Interviewer: The target is large subunit ribosomal protein L7A from Eubacteriales: MSGKLPNKKIVGAKQTLKALKQATAKIVYVAKDADKKVTQPIIDLCNEAKVELVIVESMQELGRLCGIDVGASAACILKD

The starting antibody Fv is: VH: EVQLQESGPSLVKPSQTLSLTCSVTGDSNLFLFWSWIRKFPGNKLEYMGYILGEDLTNYHPSLKSRISITRDTSKNQYYLQLNSVTTEDTATYYCARSNGEYWGQGTSVTVSS VL: DIVLTQSPATLSVTPGDSVSLSCRASQSVYNLLHWYQQKSHESPRLLIKYAKTRASGIPSRFSGSGSGTDFTLSINSVETEDFGMYFCQQIASSPPTFGGGTKLEIK

Structure prediction before any mutation:
Amino acid sequence: MSGKLPNKKIVGAKQTLKALKQATAKIVYVAKDADKKVTQPIIDLCNEAKVELVIVESMQELGRLCGIDVGASAACILKD
Amino acid sequence: EVQLQESGPSLVKPSQTLSLTCSVTGDSNLFLFWSWIRKFPGNKLEYMGYILGEDLTNYHPSLKSRISITRDTSKNQYYLQLNSVTTEDTATYYCARSNGEYWGQGTSVTVSS
Amino acid sequence: DIVLTQSPATLSVTPGDSVSLSCRASQSVYNLLHWYQQKSHESPRLLIKYAKTRASGIPSRFSGSGSGTDFTLSINSVETEDFGMYFCQQIASSPPTFGGGTKLEIK
């Protein structure tokens, strides 16, 4: 494991929010330095839906965790 | 359910390295934070840092030059290494998962000559 | 660092009393604030996450309120097992920081 999330993942705030609304998200990640207008709805829905939420320090770190060369504001691992 | 247990020396001399192990039983999810937190005499809590995935770490700025958090996936263990300790590092050390849902029992470490 | 100021430092009550514990942040932490209980010789126990949401298995007599800089943990009808330390923690800014705690003790 090179520190990357598994293949059953979604990268991006809009897609993460969609997975949350569809109850298919197992663990959700948001970047602390991302725009709060983008991340706050995801945080609130995770809290409401009791979905595990991991707040990562930066978009750069989350991008690296997702295996991409750019930053990510949010991502999730999908349920089995 | 997930259980965490800290282990390591209870006494360390100043200038030495403090090495602690967190052993996890139950579901050890690689993709969650595995954190170290310490409680000083006087009930002050300090978040020391975490590891996420294989090697994504984040450390308290005041500890960054002397802390290391690592893991061994095959043993389901997480490690804290704190170099160059002083008496001010005397504390109870805890490992915890993510947002503090699961904590170990804590291990008391005294740094003294 | 974001400083969390908890008050009062000590709260002496009789079982059955209802109490409120305060946590004030030096700057906005939004709703990214957690509450923990720690009894003597035990590990911290997560009570409330994200200001208002009870953690799994936490009795309904515990509730959280507030956002931004001012937060409250309320315990309705304190029980004997509730005596101990209570800490708030912010996760909005690095490093995550804890308040100094409130000791809830029997009168």

Where do they meet?

Designer: VH covers the target's strands around I27 and V54, nearby E52, the N-terminal loop and the helix bearing E61 and L65. VL faces the helix from K36 to N47, plus K32. Numbering is sequential along each chain, and residues without a VH or VL label are the target's. All structures and outcomes here are predictions, with no affinity measurements behind them.

Interviewer: With the starting design as template, what does VH L56F do?

Designer: The CDR-H2 leucine rests against target E61. The replacement is predicted to be severely damaging. No reliable pose emerges, so contacts cannot explain why.

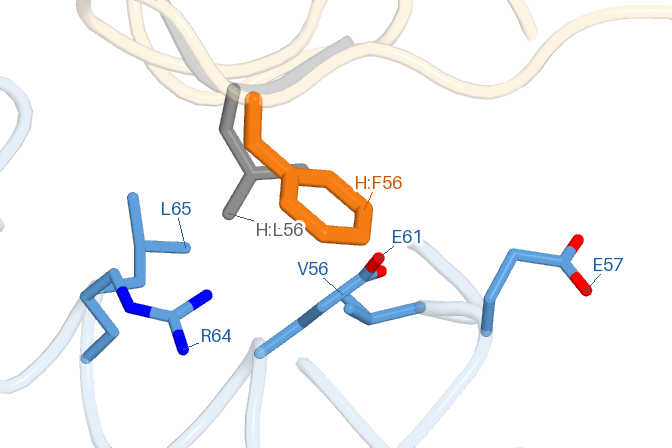
VH L56F overlaid on the template's pose near target E61, R64 and L65, with the old side chain gray, the new one orange and target residues blue. These views use one predicted model apiece and draw its polar contacts as dashes; the discussion ignores those that don't recur across predictions.

Interviewer: And VL P96D?

Designer: This CDR-L3 proline has no lasting target contact. Aspartate is predicted to be advantageous and enters the template. It forms a salt bridge with target K32, and that charge pairing probably explains the gain.

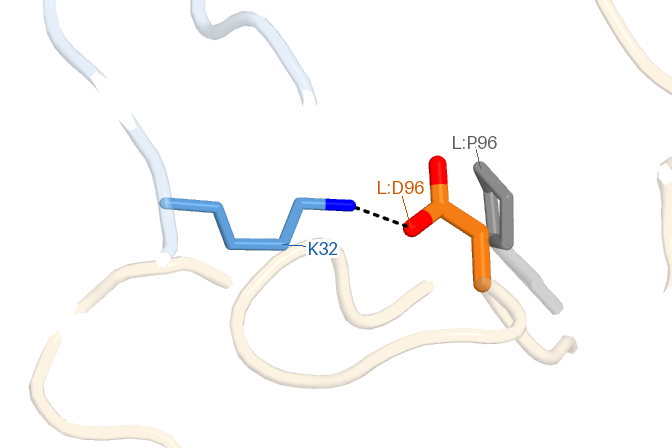
VL P96D with target K32.

Interviewer: What about VH T57S/VL N31D/VL D96S?

Designer: VH T57 grazes E61, VL N31 hydrogen-bonds to Q40 and D44, and VL D96 pairs with K32. Together the replacements are predicted to be highly damaging. Neither serine holds a contact, and VL D31 keeps Q40 but sits near negatively charged D44. Repulsion and the lost bridge may both contribute.

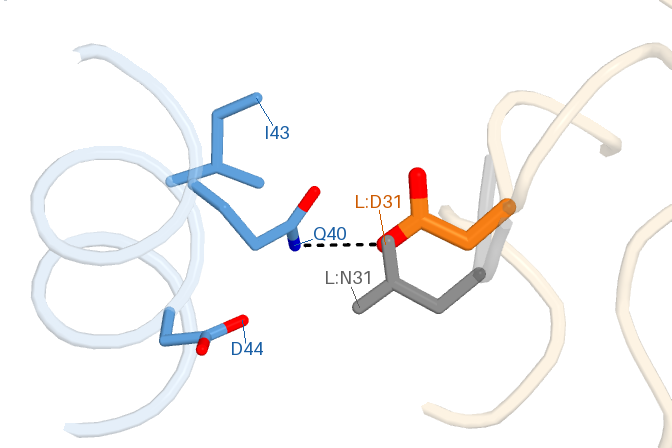
VL N31D with target Q40, I43 and D44.

Interviewer: How does VH L56F fare on the template carrying VL D96?

Designer: The leucine again lies against E61. This time phenylalanine is predicted to be tolerated, with no real change, and the template stays. The ring spreads across E61, R64 and L65, so it can fit, but broader contact brings no evident gain.

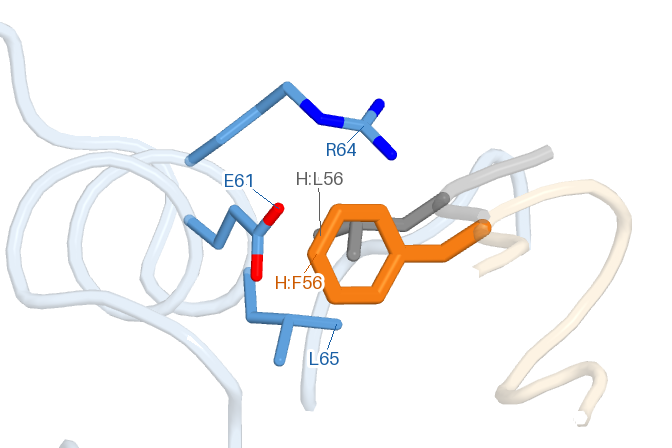
VH L56F with target E61, R64 and L65.

Interviewer: Next, VH L32V/VH R97T/VL Y30G?

Designer: VH L32 contacts I27 and E52, VH R97 forms a salt bridge with E52, and VL Y30 leans on K36. This trial is predicted to be very damaging, leaving no dependable pose. Three shortened side chains and a lost charge could each matter.

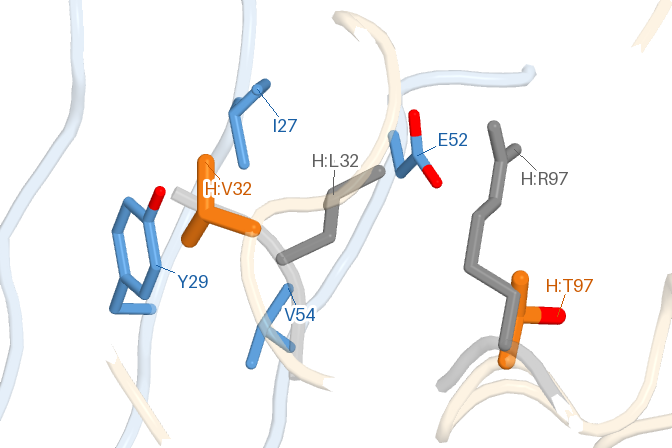
VH L32V/VH R97T overlaid on the template's pose near target I27, Y29, E52 and V54.

Interviewer: What happens with VH G53L?

Designer: The glycine only brushes target G3. Leucine is predicted to be advantageous and is carried forward. It settles against G3 and K4, probably filling empty space beside the N-terminal loop, although VH F31 loses contact with L5.

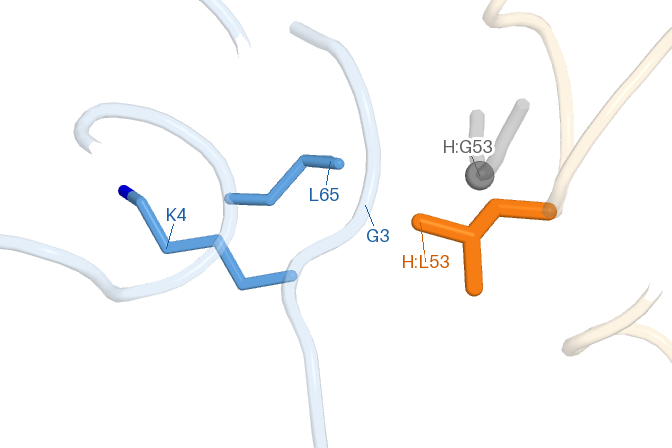
VH G53L with target G3, K4 and L65.

Interviewer: And VH L32I/VL Y50R/VL D96G?

Designer: VH L32 meets I27 and E52, VL Y50 covers I43, N47 and L53, and VL D96 pairs with K32. The combination is predicted to be severely damaging. Its pose is uncertain, though glycine cannot keep the bridge and arginine may suit that partly hydrophobic patch poorly.

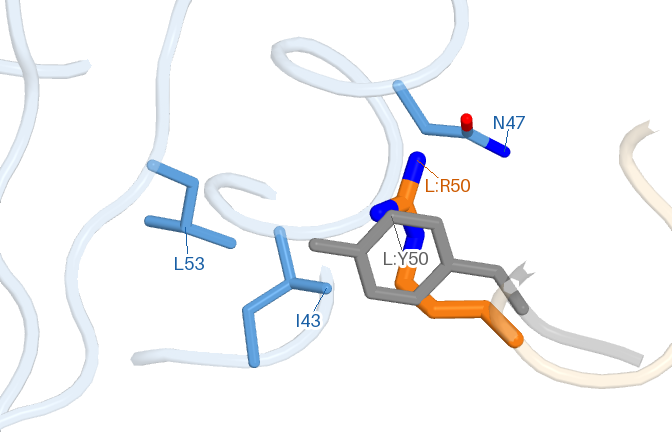
VL Y50R overlaid on the template's pose near target I43, N47 and L53.

Interviewer: How about VH F31L/VH L32W/VL N31P?

Designer: VH F31 contacts P6 and I77, its backbone bonding to Y29. VH L32 touches I27 and E52, while VL N31 bonds to Q40 and D44. The set is predicted to be strongly damaging. Leucine keeps the phenylalanine's contacts and adds I27, and tryptophan shifts from I27 to V54. Proline merely rests on Q40, and VL loses packing against K36 and I43. That loosened hold on the helix is a plausible cause.

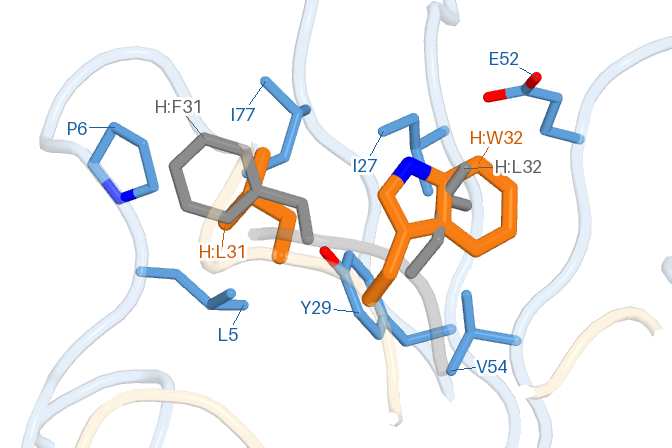
VH F31L/VH L32W with target L5, P6, I27, Y29, E52, V54 and I77.

Interviewer: What of VH L52I/VL Y30D/VL D96L?

Designer: VH L52 skims V56 and L65, VL Y30 lies against K36, and VL D96 pairs with K32. These replacements are predicted to be very damaging. Isoleucine just reaches Y29, VL D30 gains a salt bridge to K36, and VL L96 scarcely meets K32. The new bridge apparently cannot offset what is lost.

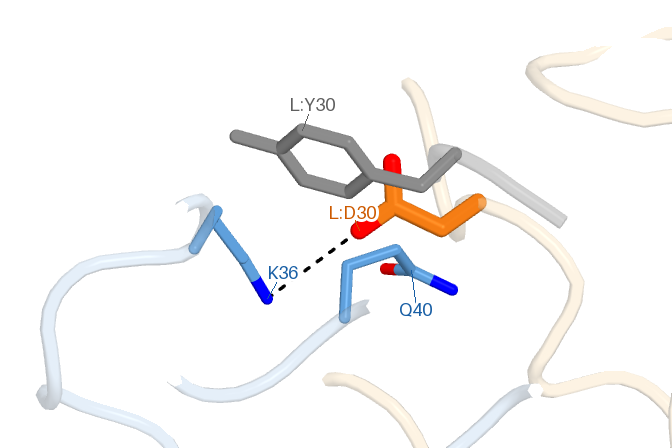
VL Y30D with target K36 and Q40.

Interviewer: Then VH L56H/VL Y50S/VL I91Y?

Designer: VH L56 contacts E61 and L65, VL Y50 covers I43, N47 and L53, and VL I91 grazes K32 and I55. The trial is predicted to be highly damaging, with no trustworthy pose. Lost hydrophobic surface or crowding by the new tyrosine might be responsible.

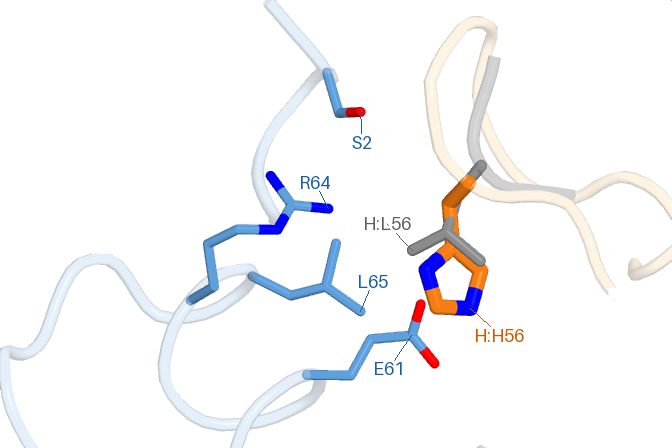
VH L56H overlaid on the template's pose near target S2, E61, R64 and L65.

Interviewer: And VH Y50H/VH N58Y/VL I91L?

Designer: VH Y50 lightly touches V56 and E57, VH N58 rests on E57, and VL I91 grazes K32 and I55. The trio is predicted to be advantageous and joins the template. Histidine makes no stable contact, while tyrosine and leucine keep their predecessors' partners. The contacts neither explain the gain nor single out one replacement.

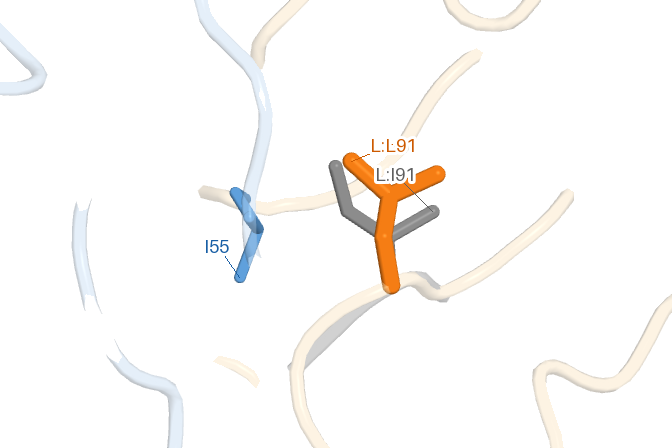
VL I91L with target I55.

Interviewer: What does VL Y50I do?

Designer: The tyrosine spans I43, N47 and L53. Isoleucine is predicted to be tolerated, leaving things about level, so the template keeps tyrosine. It contacts only N47, adding a backbone hydrogen bond that may compensate. The ring seems dispensable.

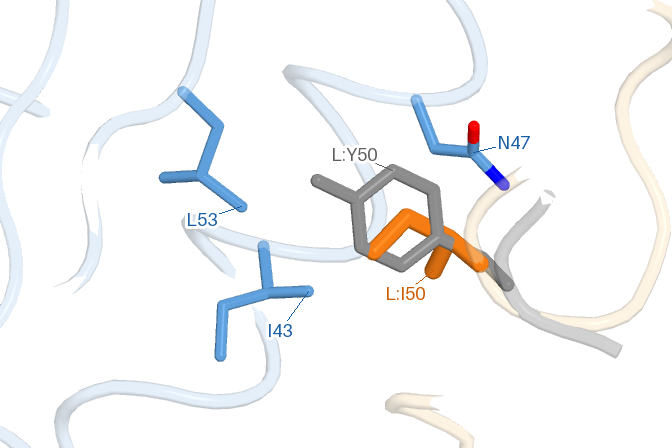
VL Y50I with target I43, N47 and L53.

Interviewer: And VL Y30E?

Designer: The ring lies against K36. Glutamate is predicted to be damaging. It hardly reaches K36 or Q40, so it probably sacrifices packing without securing a charge pair.

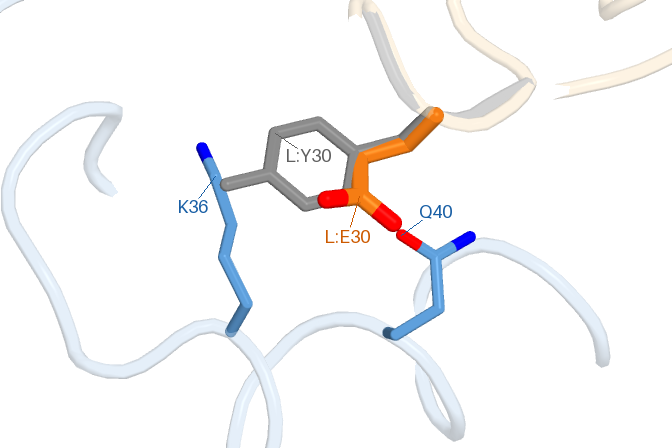
VL Y30E with target K36 and Q40.

Interviewer: What about VL L32N?

Designer: This CDR-L1 leucine sits against I43 and I55. Asparagine is predicted to be severely damaging. It only brushes Q40 and I43, while VH F33 loses V56 and VL Y50 loses L53. A polar amide likely cannot fill this hydrophobic spot.

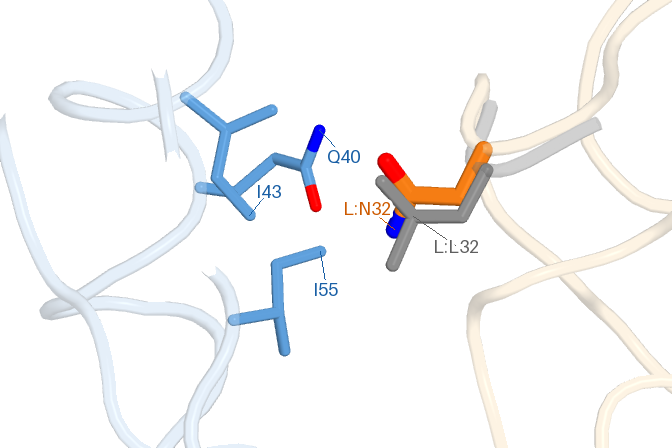
VL L32N with target Q40, I43 and I55.

Interviewer: How does VH E54Y/VH N99L/VL T53V fare?

Designer: VH E54 grazes G3, VH N99 hydrogen-bonds to E52, and VL T53 to N47. The combination is predicted to be damaging. Tyrosine finds no lasting partner, leucine skims E52 and L53, and valine keeps only packing against N47. Losing both hydrogen bonds may be the cost.

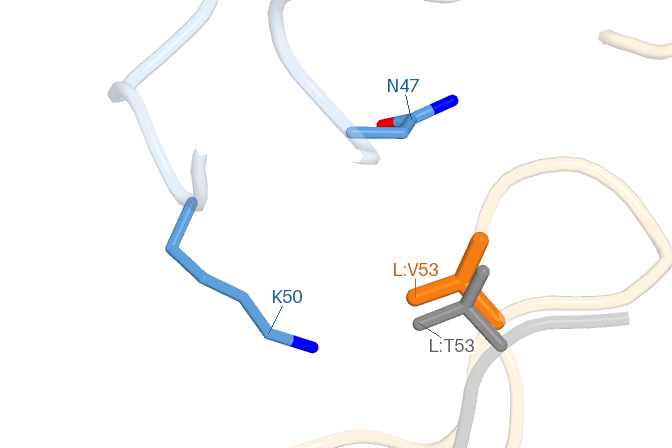
VL T53V with target N47 and K50.

Interviewer: And VH L32I/VH E54Y/VH L56F?

Designer: VH L32 contacts I27 and E52, VH E54 grazes G3, and VH L56 rests on L65. Together they are predicted to be advantageous and become the template. Isoleucine adds V54, tyrosine still only brushes G3, and phenylalanine spans E61, R64 and L65. VH D55 gains S2, though VH N99 loses its bond to E52. Broader packing may explain the gain, but no single replacement earns the credit. Each also appears in a damaging trial, so context matters.

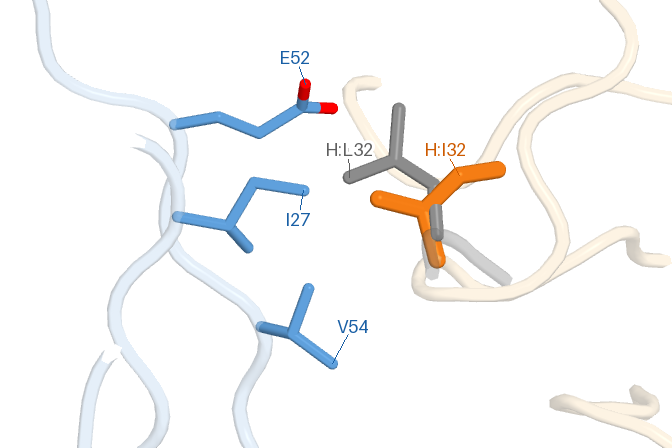
VH L32I with target I27, E52 and V54.

Interviewer: Which design is best overall?

Designer: This latest template, with a confidently modelled interface, is predicted to be far better than the start. It carries VH L32I/Y50H/G53L/E54Y/L56F/N58Y and VL I91L/P96D: VH: EVQLQESGPSLVKPSQTLSLTCSVTGDSNLFIFWSWIRKFPGNKLEYMGHILLYDFTYYHPSLKSRISITRDTSKNQYYLQLNSVTTEDTATYYCARSNGEYWGQGTSVTVSS VL: DIVLTQSPATLSVTPGDSVSLSCRASQSVYNLLHWYQQKSHESPRLLIKYAKTRASGIPSRFSGSGSGTDFTLSINSVETEDFGMYFCQQLASSPDTFGGGTKLEIK

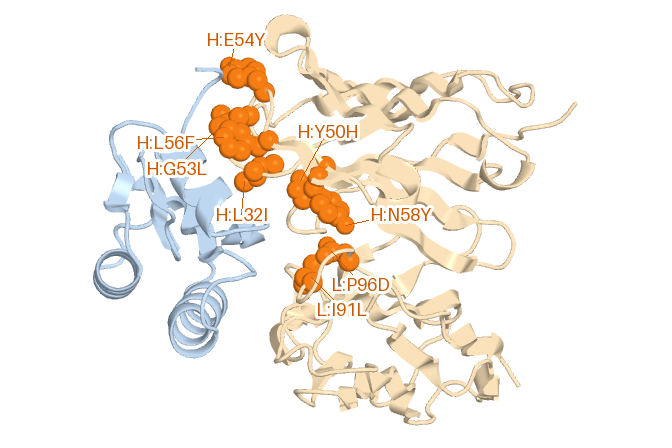
The final complex, target pale blue and binder pale orange, with side chains that differ from the start as orange spheres.

Interviewer: What does this target want from a binder?

Designer: The predictions favor hydrophobic side chains at VH 31 to 33 over P6, I27, V54 and I77, leucine at VH 53 beside K4, and leucine at VL 32 against I43. VL 30 prefers tyrosine to glutamate beside K36. VL 50 accepts tyrosine or isoleucine, and VH 56 accepts phenylalanine in some backgrounds.

Around that packing, they favor aspartate at VL 96 for K32. The best design also retains VH R97 for E52, VL N31 for Q40 and D44, and VL T53 for N47, though these change only in combinations. The predictions argue against making VL 32 polar and, less directly, against an acid beside D44 or giving up the K32 salt bridge.